Target, a Knr4/Smi1-like domain-containing protein: MSFMSELTEPLVRQGLVAPEDLVGCTVEEIETLKESQGVTTLPARYREFLEQGGRTPYWLAHLGEWHYEWLLEAKNIAREIVEDHGDDFAPYADAFIFQTHQGYMFLYFRAADLSQLDPHVWTYTQGRPAKGSDQPFTQWLGDLAAYLPHAIRLRRDLGPR

Starting design, a 68-residue minibinder: MYFDFDNKEDADELFMKGIEALKYGRVDGDEEDKEDFLEGVERLIEKAEDEDDKEFVEDIREAVKEMI

Predicted structure:
């Protein structure tokens, strides 16, 4: 069973995610994405995510901006985030940006890590040094899936009747 | 900003900000916004019926407190 099947099948079985919301990128879309950010390879586990549900990933979390059409511009957005704060973009020029957040933060894979199966996530936040997570991408993503049942149940229990 | 948990949009916003605190270690806003957020989190803990859900919200609370 693949990493993505293990992540998504329980959510679908529990009725927390509609199967039609699991929309993946095509091979052509992934190649266009790589070209848009100037990279030749993507981490294998991240590619699996894109292929199996990452085109429109808001079924998993409404966290940051990370759908396919946004990612085509994400390197340009990351440049603006870094340069608007007066920092040098050169350390991120060959990275792959997989999520941005509200014009002050982005998450990325370092250029040196793009050939890894499951690299650690890195974060740039204006006003802070860039920071590597102690989590590989699959664990970072898996946490969002683990939060989802709690968030949905709490909303149903506390929302209007 | 005050969170009304009978309002679906306020509940959705609280969970979005809570997950941001857990994953990014940051809550947008000034000190008053942070205090309002924590007050909303405390009310959520009081209303939560499931112990695992309550523990999840308590983790959010601790993440936000450590950011002050």
């Amino acid at each position: 069973m693949s990493f993505m099947s293990e992540l998504t099948e329980p959510l679908v079985r529990q009725g927390l995610v509609a199967p039609e919301d699991l929309v993946g990128c095509t091979v052509e879309e992934i190649e266009t994405l790589k070209e848009s950010q100037g990279v030749t390879t993507l981490p294998a586990r991240y590619r699996e995510f894109l292929e199996q549900g990452g085109r429109t990933p808001y079924w998993l979390a409404h966290l940051g901006e990370w759908h396919y059409e946004w990612l085509l511009e994400a390197k340009n957005i990351a440049r603006e985030i870094v340069e608007d704060h007066g920092d040098d973009f050169a350390p991120y020029a060959d990275a792959f940006i997989f999520q941005t957040h509200q014009g002050y933060m982005f998450l990325y894979f370092r250029a040196a890590d793009l050939s890894q199966l499951d690299p650690h996530v890195w974060t740039y936040t204006q006003g802070r040094p860039a920071k590597g997570s102690d989590q590989p991408f699959t664990q970072w993503l898996g946490d969002l899936a683990a939060y989802l049942p709690h968030a949905i149940r709490l909303r149903r229990d506390l929302g209007p009747r | 900003m005050y969170f009304d948990f009978d309002n679906k949009e306020d509940a959705d916003e609280l969970f979005m900000k809570g997950i941001e605190a857990l994953k990014y270690g940051r809550v947008d806003g000034d000190e008053e916004d942070k205090e309002d957020f924590l007050e909303g989190v405390e009310r959520l803990i009081e209303k939560a019926e499931d112990e695992d859900d309550k523990e999840f919200v308590e983790d959010i609370r601790e993440a936000v407190k450590e950011m002050i």

The site on the target has a helical side, running from Trp140 to Leu158, where hydrophobic side chains lie among charged ones. Its other side comprises strand residues, including Gln99, His101, Tyr104, Met105 and Leu107, and a loop bearing His62 and Leu63. All structures described here, and all gains, losses and neutral effects, are computational estimates rather than measurements. Each round applies one or more swaps to the baseline, the best design so far.

## Round 1: Phe15Asp, Leu22Met, Tyr24Gln

These swaps fall in the binder's first helix. Phe15 rests against the target's Ala151, Leu154 and Arg155, and Leu22 against its Tyr147. Tyr24 lies among target Leu63, His101, Met105 and Leu107 and hydrogen-bonds to Gln99. If all three are applied, binding is predicted to go down. The variant cannot be placed reliably. Lost aromatic packing is a plausible cause, but no single swap can be blamed.

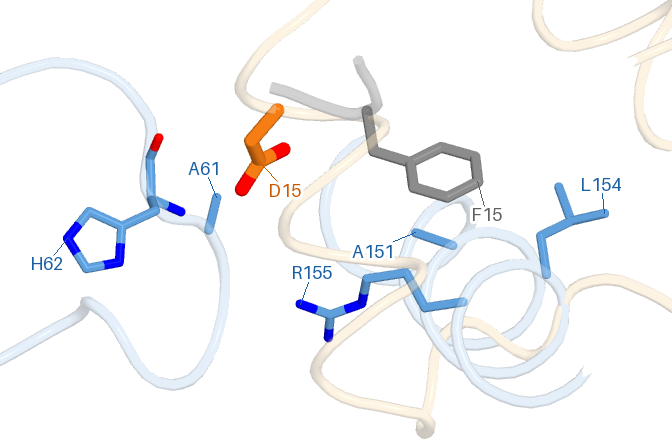
Phe15Asp, overlaid on the earlier pose near target Ala151, Leu154 and Arg155, with the old side chain gray, the new one orange and target residues blue. Dashes in these pictures mark polar contacts in a single prediction; a bond that most other predictions lack is treated as absent in the text.

## Round 2: Asp53Leu

Asp53, in the binder's third helix, hydrogen-bonds to target His150, forms a salt bridge with Arg153, touches Leu154 and sits near the like-charged Asp157. With leucine engineered in, the target is expected to find the binder a looser partner. No dependable pose emerges, perhaps because leucine cannot supply the polar bonds.

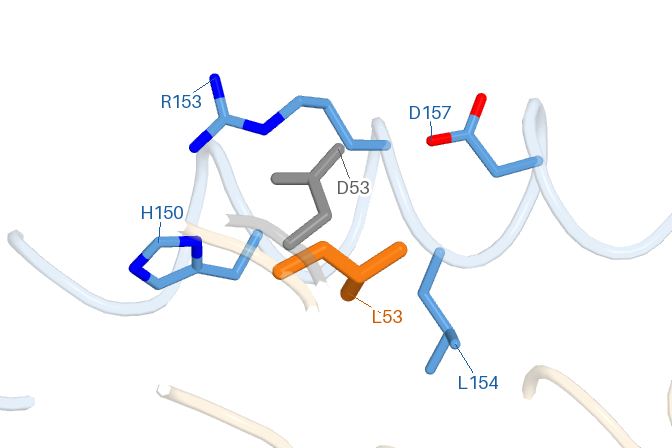
Asp53Leu beside target His150, Arg153, Leu154 and Asp157.

## Round 3: Glu49Lys

Glu49, in a binder loop, makes no lasting target contact. The sequence containing Glu49Lys is modelled to bind about as tightly as the baseline, which stands. Lysine reaches target Asp157, but this pairing may be too exposed to add much.

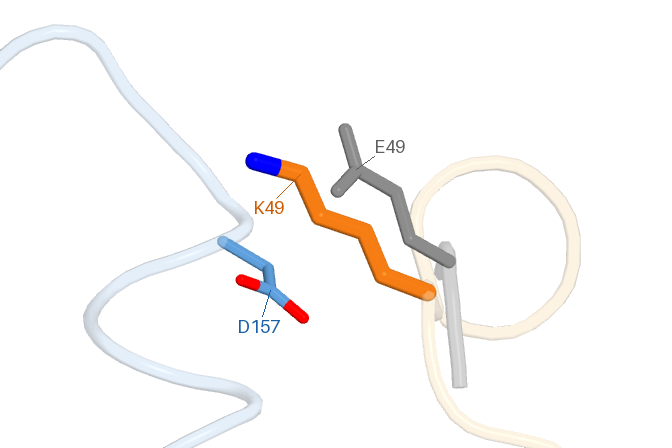
Glu49Lys beside target Asp157.

## Round 4: Asp53Asn

Asparagine replaces the binder aspartate that bonds to target His150 and Arg153. If this swap is applied, predicted binding falls, and the pose becomes uncertain. Since asparagine is similar in size but neutral, the negative charge probably matters.

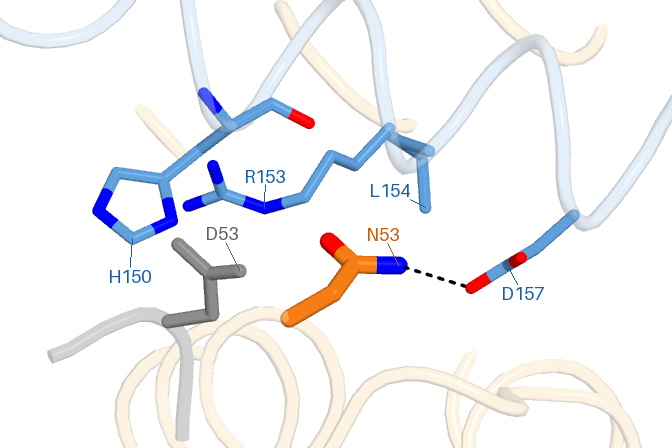
Asp53Asn with target His150, Arg153, Leu154 and Asp157.

## Round 5: Lys23Asn, Asp53Pro, Phe56Glu

Binder Lys23, in the first helix, lies along target Trp140, Leu144 and Tyr147, hydrogen-bonds to Gln135 and forms a salt bridge with Asp143. In the third helix, Asp53 pairs with target Arg153, while Phe56 meets target Tyr147, His150 and Leu154. With these swaps, the target is predicted to find the binder a looser partner. The model settles on no pose. Lost salt bridges, lost aromatic packing and a helix-disrupting proline could each contribute.

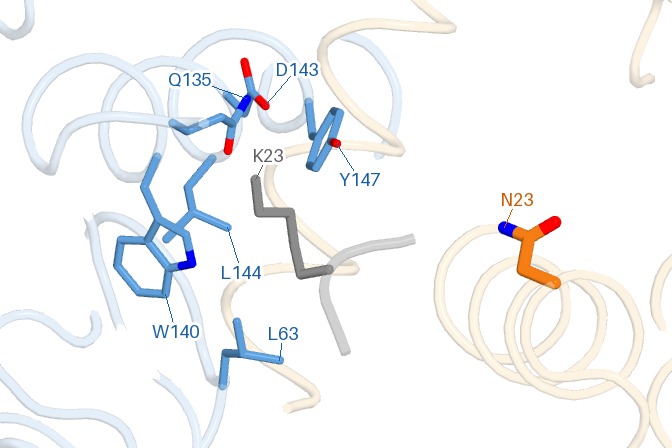
Lys23Asn, overlaid on the earlier pose near target Gln135, Trp140, Asp143 and Tyr147.

## Round 6: Asp52Ser

Asp52, in the binder's third helix, only grazes target His150. The sequence containing Asp52Ser has essentially unchanged computed affinity and is not kept. Serine brushes target His150 and Arg153, suggesting a peripheral position.

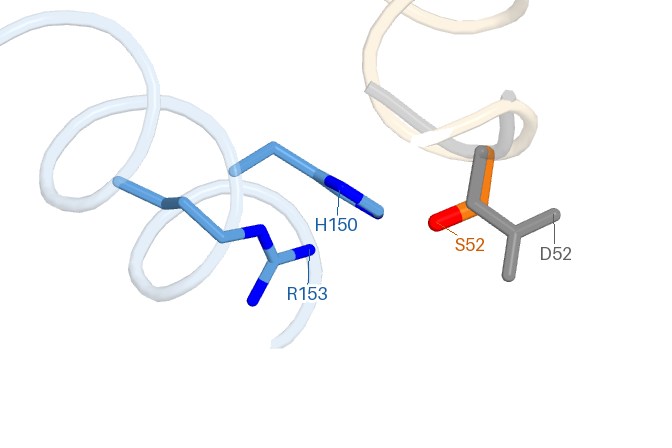
Asp52Ser near target His150 and Arg153.

## Round 7: Arg26Gln

Binder loop residue Arg26 leans on target Tyr104. If Arg26Gln is applied, binding is expected to stay flat, so the baseline remains. Glutamine meets target Arg128 instead. Binder Ala11 and Met16 gain contact with target Arg155 and His62, respectively, while Leu22 leaves target Tyr147. These shifts may cancel.

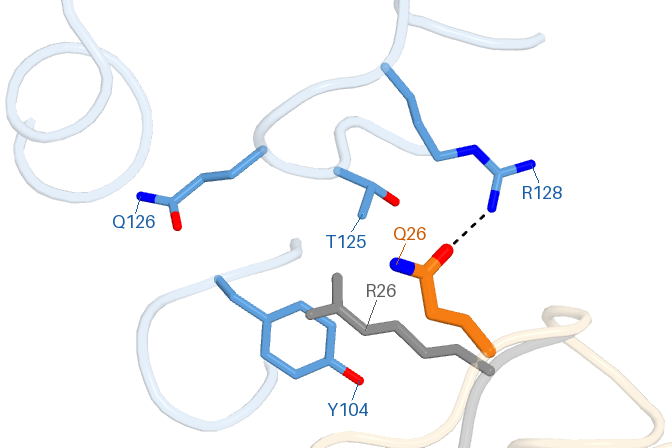
Arg26Gln with target Tyr104, Thr125, Gln126 and Arg128.

## Round 8: Met16Glu

Met16, in the binder's first helix, scarcely reaches target His62. With Met16Glu engineered in, the target is predicted to find the binder a far tighter partner, and this becomes the baseline. Glutamate settles against His62. A carboxylate may suit the histidine better than methionine does, although this contact hardly explains so large a gain.

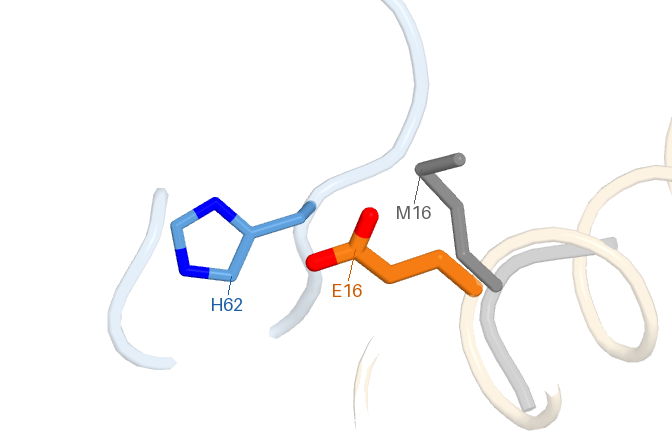
Met16Glu beside target His62.

## Round 9: Lys23Ala

Binder Lys23 here touches target Leu63, Trp140, Leu144 and Tyr147 and bonds to Gln135 and Asp143. The sequence containing Lys23Ala is modelled to bind more loosely. Alanine retains the Leu63 contact and hydrogen-bonds through its backbone to Trp140, while binder Glu16 loses target His62. In this setting, the new bond apparently fails to offset the losses.

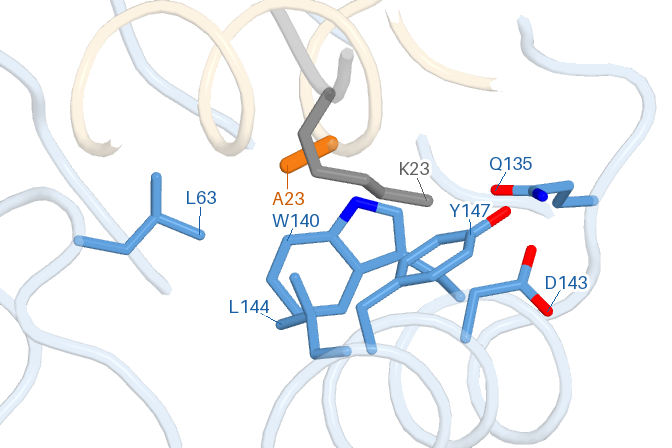
Lys23Ala among target Leu63, Gln135, Trp140 and Asp143.

## Round 10: Ala11Leu, Phe15Leu, Glu49Lys

In the binder's first helix, Ala11 skims target Arg155 and Phe15 covers target Ala151, Leu154 and Arg155. Loop residue Glu49 has no steady partner. If the three swaps are applied, predicted binding rises sharply, and all are carried forward.

Leu11 meets target Arg155 and Leu158, Leu15 meets target Leu154 and Arg155, and Lys49 touches target Asp157. Farther away, binder Tyr24 gains a hydrogen bond to target His101, while it and Lys23 leave target Leu63. Glu49Lys was neutral on the earlier baseline, so a better fit of the leucines against the target helix seems likely, though neither is tested alone.

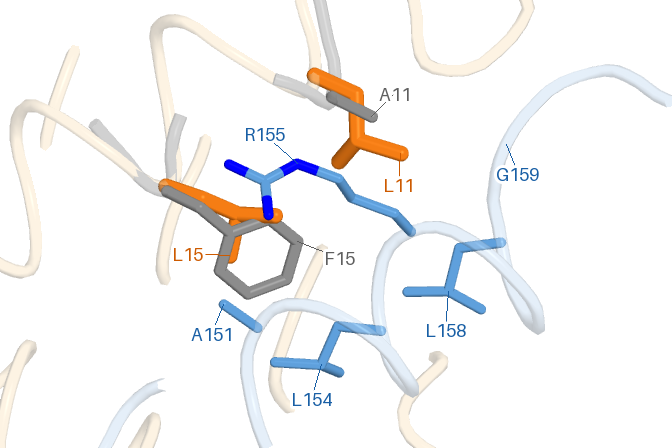
Phe15Leu and Ala11Leu with target Ala151, Leu154, Arg155 and Leu158.

## Round 11: Glu16Arg, Ile19Val, Leu44Lys

Binder Glu16 contacts target His62, and Ile19 contacts target Leu63 and Tyr147. Leu44, in the second helix, lightly touches target Leu158. With these swaps, the target is expected to find the binder a far looser partner. No trustworthy pose results. Charge reversal, reduced hydrophobic bulk and a charge in place of leucine are all possible causes.

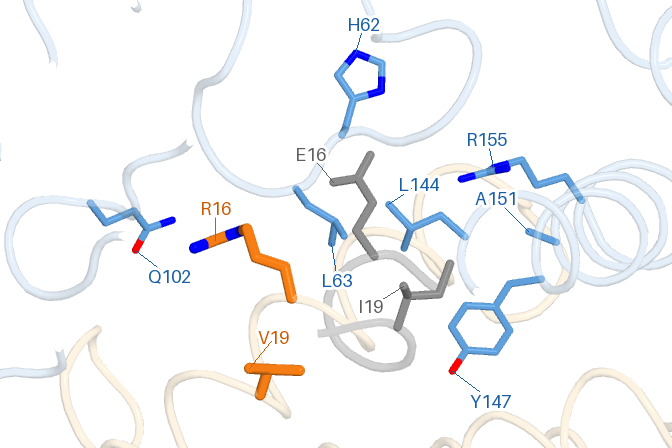
Glu16Arg and Ile19Val, overlaid on the earlier pose near target His62, Leu63 and Tyr147.

## Round 12: Glu20Trp

Glu20, in the binder's first helix, makes glancing contact with target Leu63 and His101. The sequence containing Glu20Trp is computed to bind more loosely. Tryptophan presses against both and against Met105, but binder Tyr24 exchanges its hydrogen bonds to target Gln99 and His101 for bonding to Trp140. The large ring may displace this tyrosine.

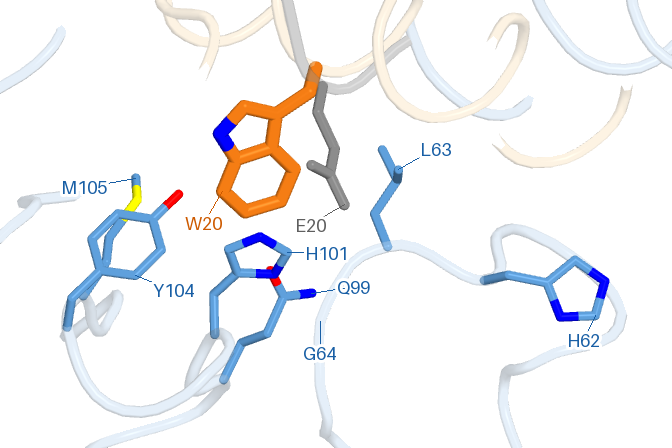
Glu20Trp among target Leu63, Gln99, His101 and Met105.

## Round 13: Glu20Asp

This swap shortens the same binder glutamate beside target Leu63 and His101. If it is applied, binding is predicted to drop. Aspartate contacts Leu63, but binder Ile19 loses that residue and Tyr24 loses its hydrogen bond to target His101. As with tryptophan, the cost may lie in disturbing neighbors.

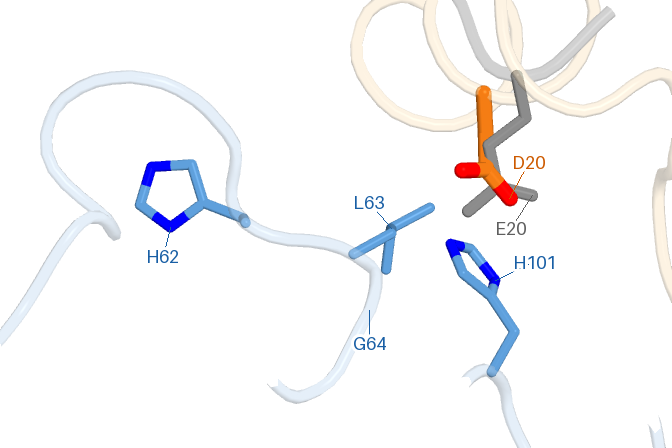
Glu20Asp with target His62, Leu63, Gly64 and His101.

## Round 14: Lys23Ala

In the current baseline, binder Lys23 still bonds to target Gln135 and Asp143 and lies along Trp140, Leu144 and Tyr147, but no longer touches Leu63. With Lys23Ala engineered in, the target is predicted to find the binder a tighter partner, and the swap is kept.

Alanine again contacts target Leu63 and bonds through its backbone to Trp140. Binder Tyr24 regains Leu63 as Ile19 leaves it, and gives up its hydrogen bond to target His101. Binder Asp28 now bonds to target His101 and Tyr104. Unlike in round 9, Glu16 keeps target His62, which may help explain the opposite outcome.

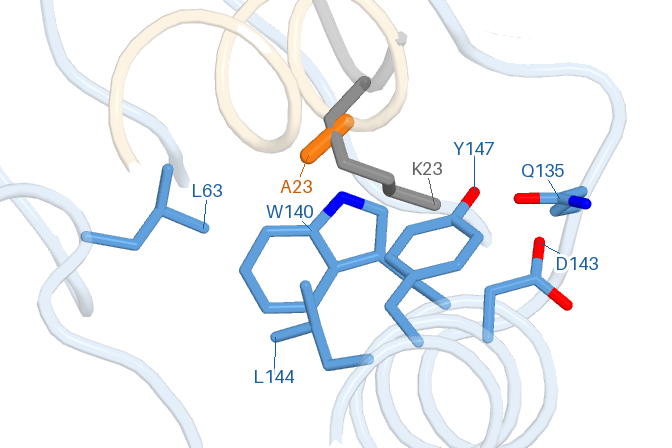
Lys23Ala with target Leu63, Gln135, Trp140 and Asp143.

## Round 15: Asp6Phe

Binder loop residue Asp6 just reaches target Pro160. The sequence containing Asp6Phe is modelled to bind with similar tightness and is not adopted. Phenylalanine lies against target Leu158 and adds a hydrogen bond between their backbones, but binder Phe5 loses Leu158, suggesting an even trade.

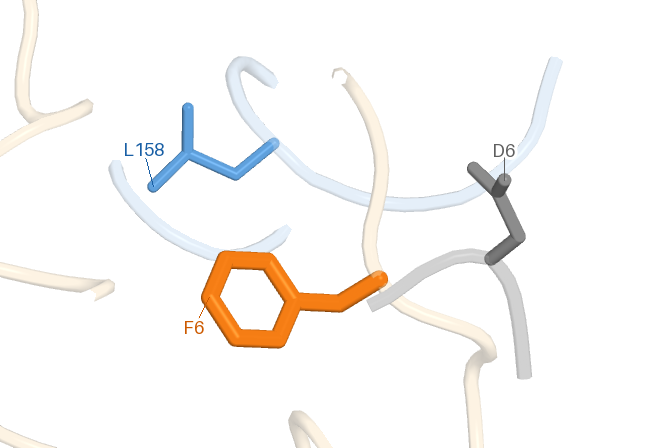
Asp6Phe beside target Leu158, with the old binder overlaid on the new pose.

## Round 16: Asp53Ser

Binder Asp53 still bonds to target His150 and Arg153. If Asp53Ser is applied, computed binding goes down. Serine retains only the contact with target Leu154, and binder Asp50 approaches the like-charged target Asp157. Together with the leucine and asparagine variants, this points to a need for the carboxylate.

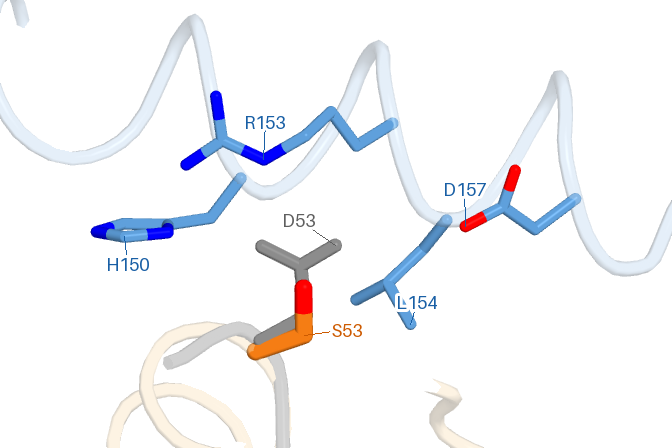
Asp53Ser near target His150, Arg153, Leu154 and Asp157.

## Round 17: Leu22Ser

Leu22, in the binder's first helix, rests on target Tyr147. With serine in its place, the target is expected to find the binder a looser partner. Serine makes no lasting contact and, among other shifts, binder Glu16 loses target His62. A small polar side chain probably cannot replace leucine against the aromatic ring.

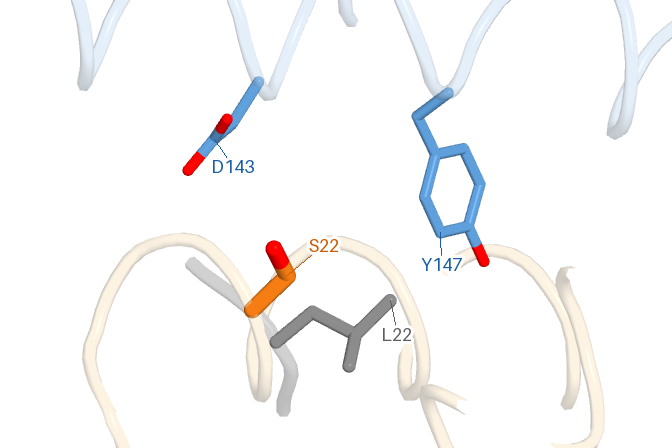
Leu22Ser near target Asp143 and Tyr147.

## The final design and what the target favors

The best design is that of round 14, carrying Ala11Leu, Phe15Leu, Met16Glu, Lys23Ala and Glu49Lys. It is predicted to bind far better than the start, with a confidently modelled interface.

Final sequence: MYFDFDNKEDLDELLEKGIEALAYGRVDGDEEDKEDFLEGVERLIEKAKDEDDKEFVEDIREAVKEMI

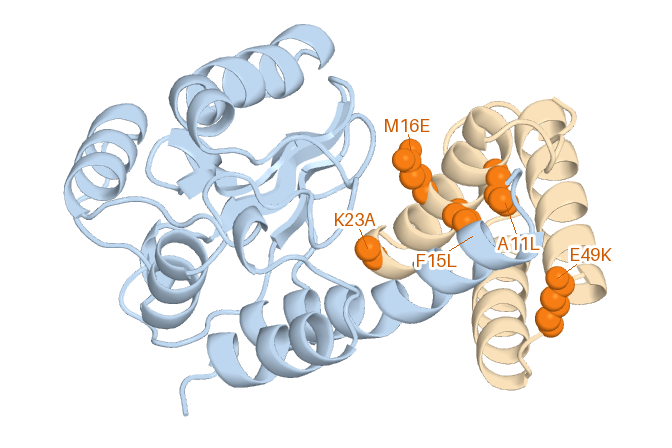
The final complex, with the target pale blue, the binder pale orange and side chains that differ from the start as orange spheres.

The predictions favor hydrophobic cover along the target's helical side: binder Leu11 and Leu15 against target Leu154, Arg155 and Leu158, and binder Leu22 against target Tyr147. Binder Ile19 and Phe56 also meet that tyrosine, and Tyr24 reaches the target's strands, although these three are changed only in combinations. Acidic side chains are favored at binder position 16, with glutamate beside target His62, and at 53, with aspartate bonding to target His150 and Arg153. Alanine at 23 is preferred only once the round 10 swaps are present.

The predictions disfavor removing the charge at binder position 53, placing serine at 22, or exchanging Glu20 for a bulky ring or a shorter acid. The single swaps tried at 6, 26, 49 and 52 make little computed difference, even where they add a contact.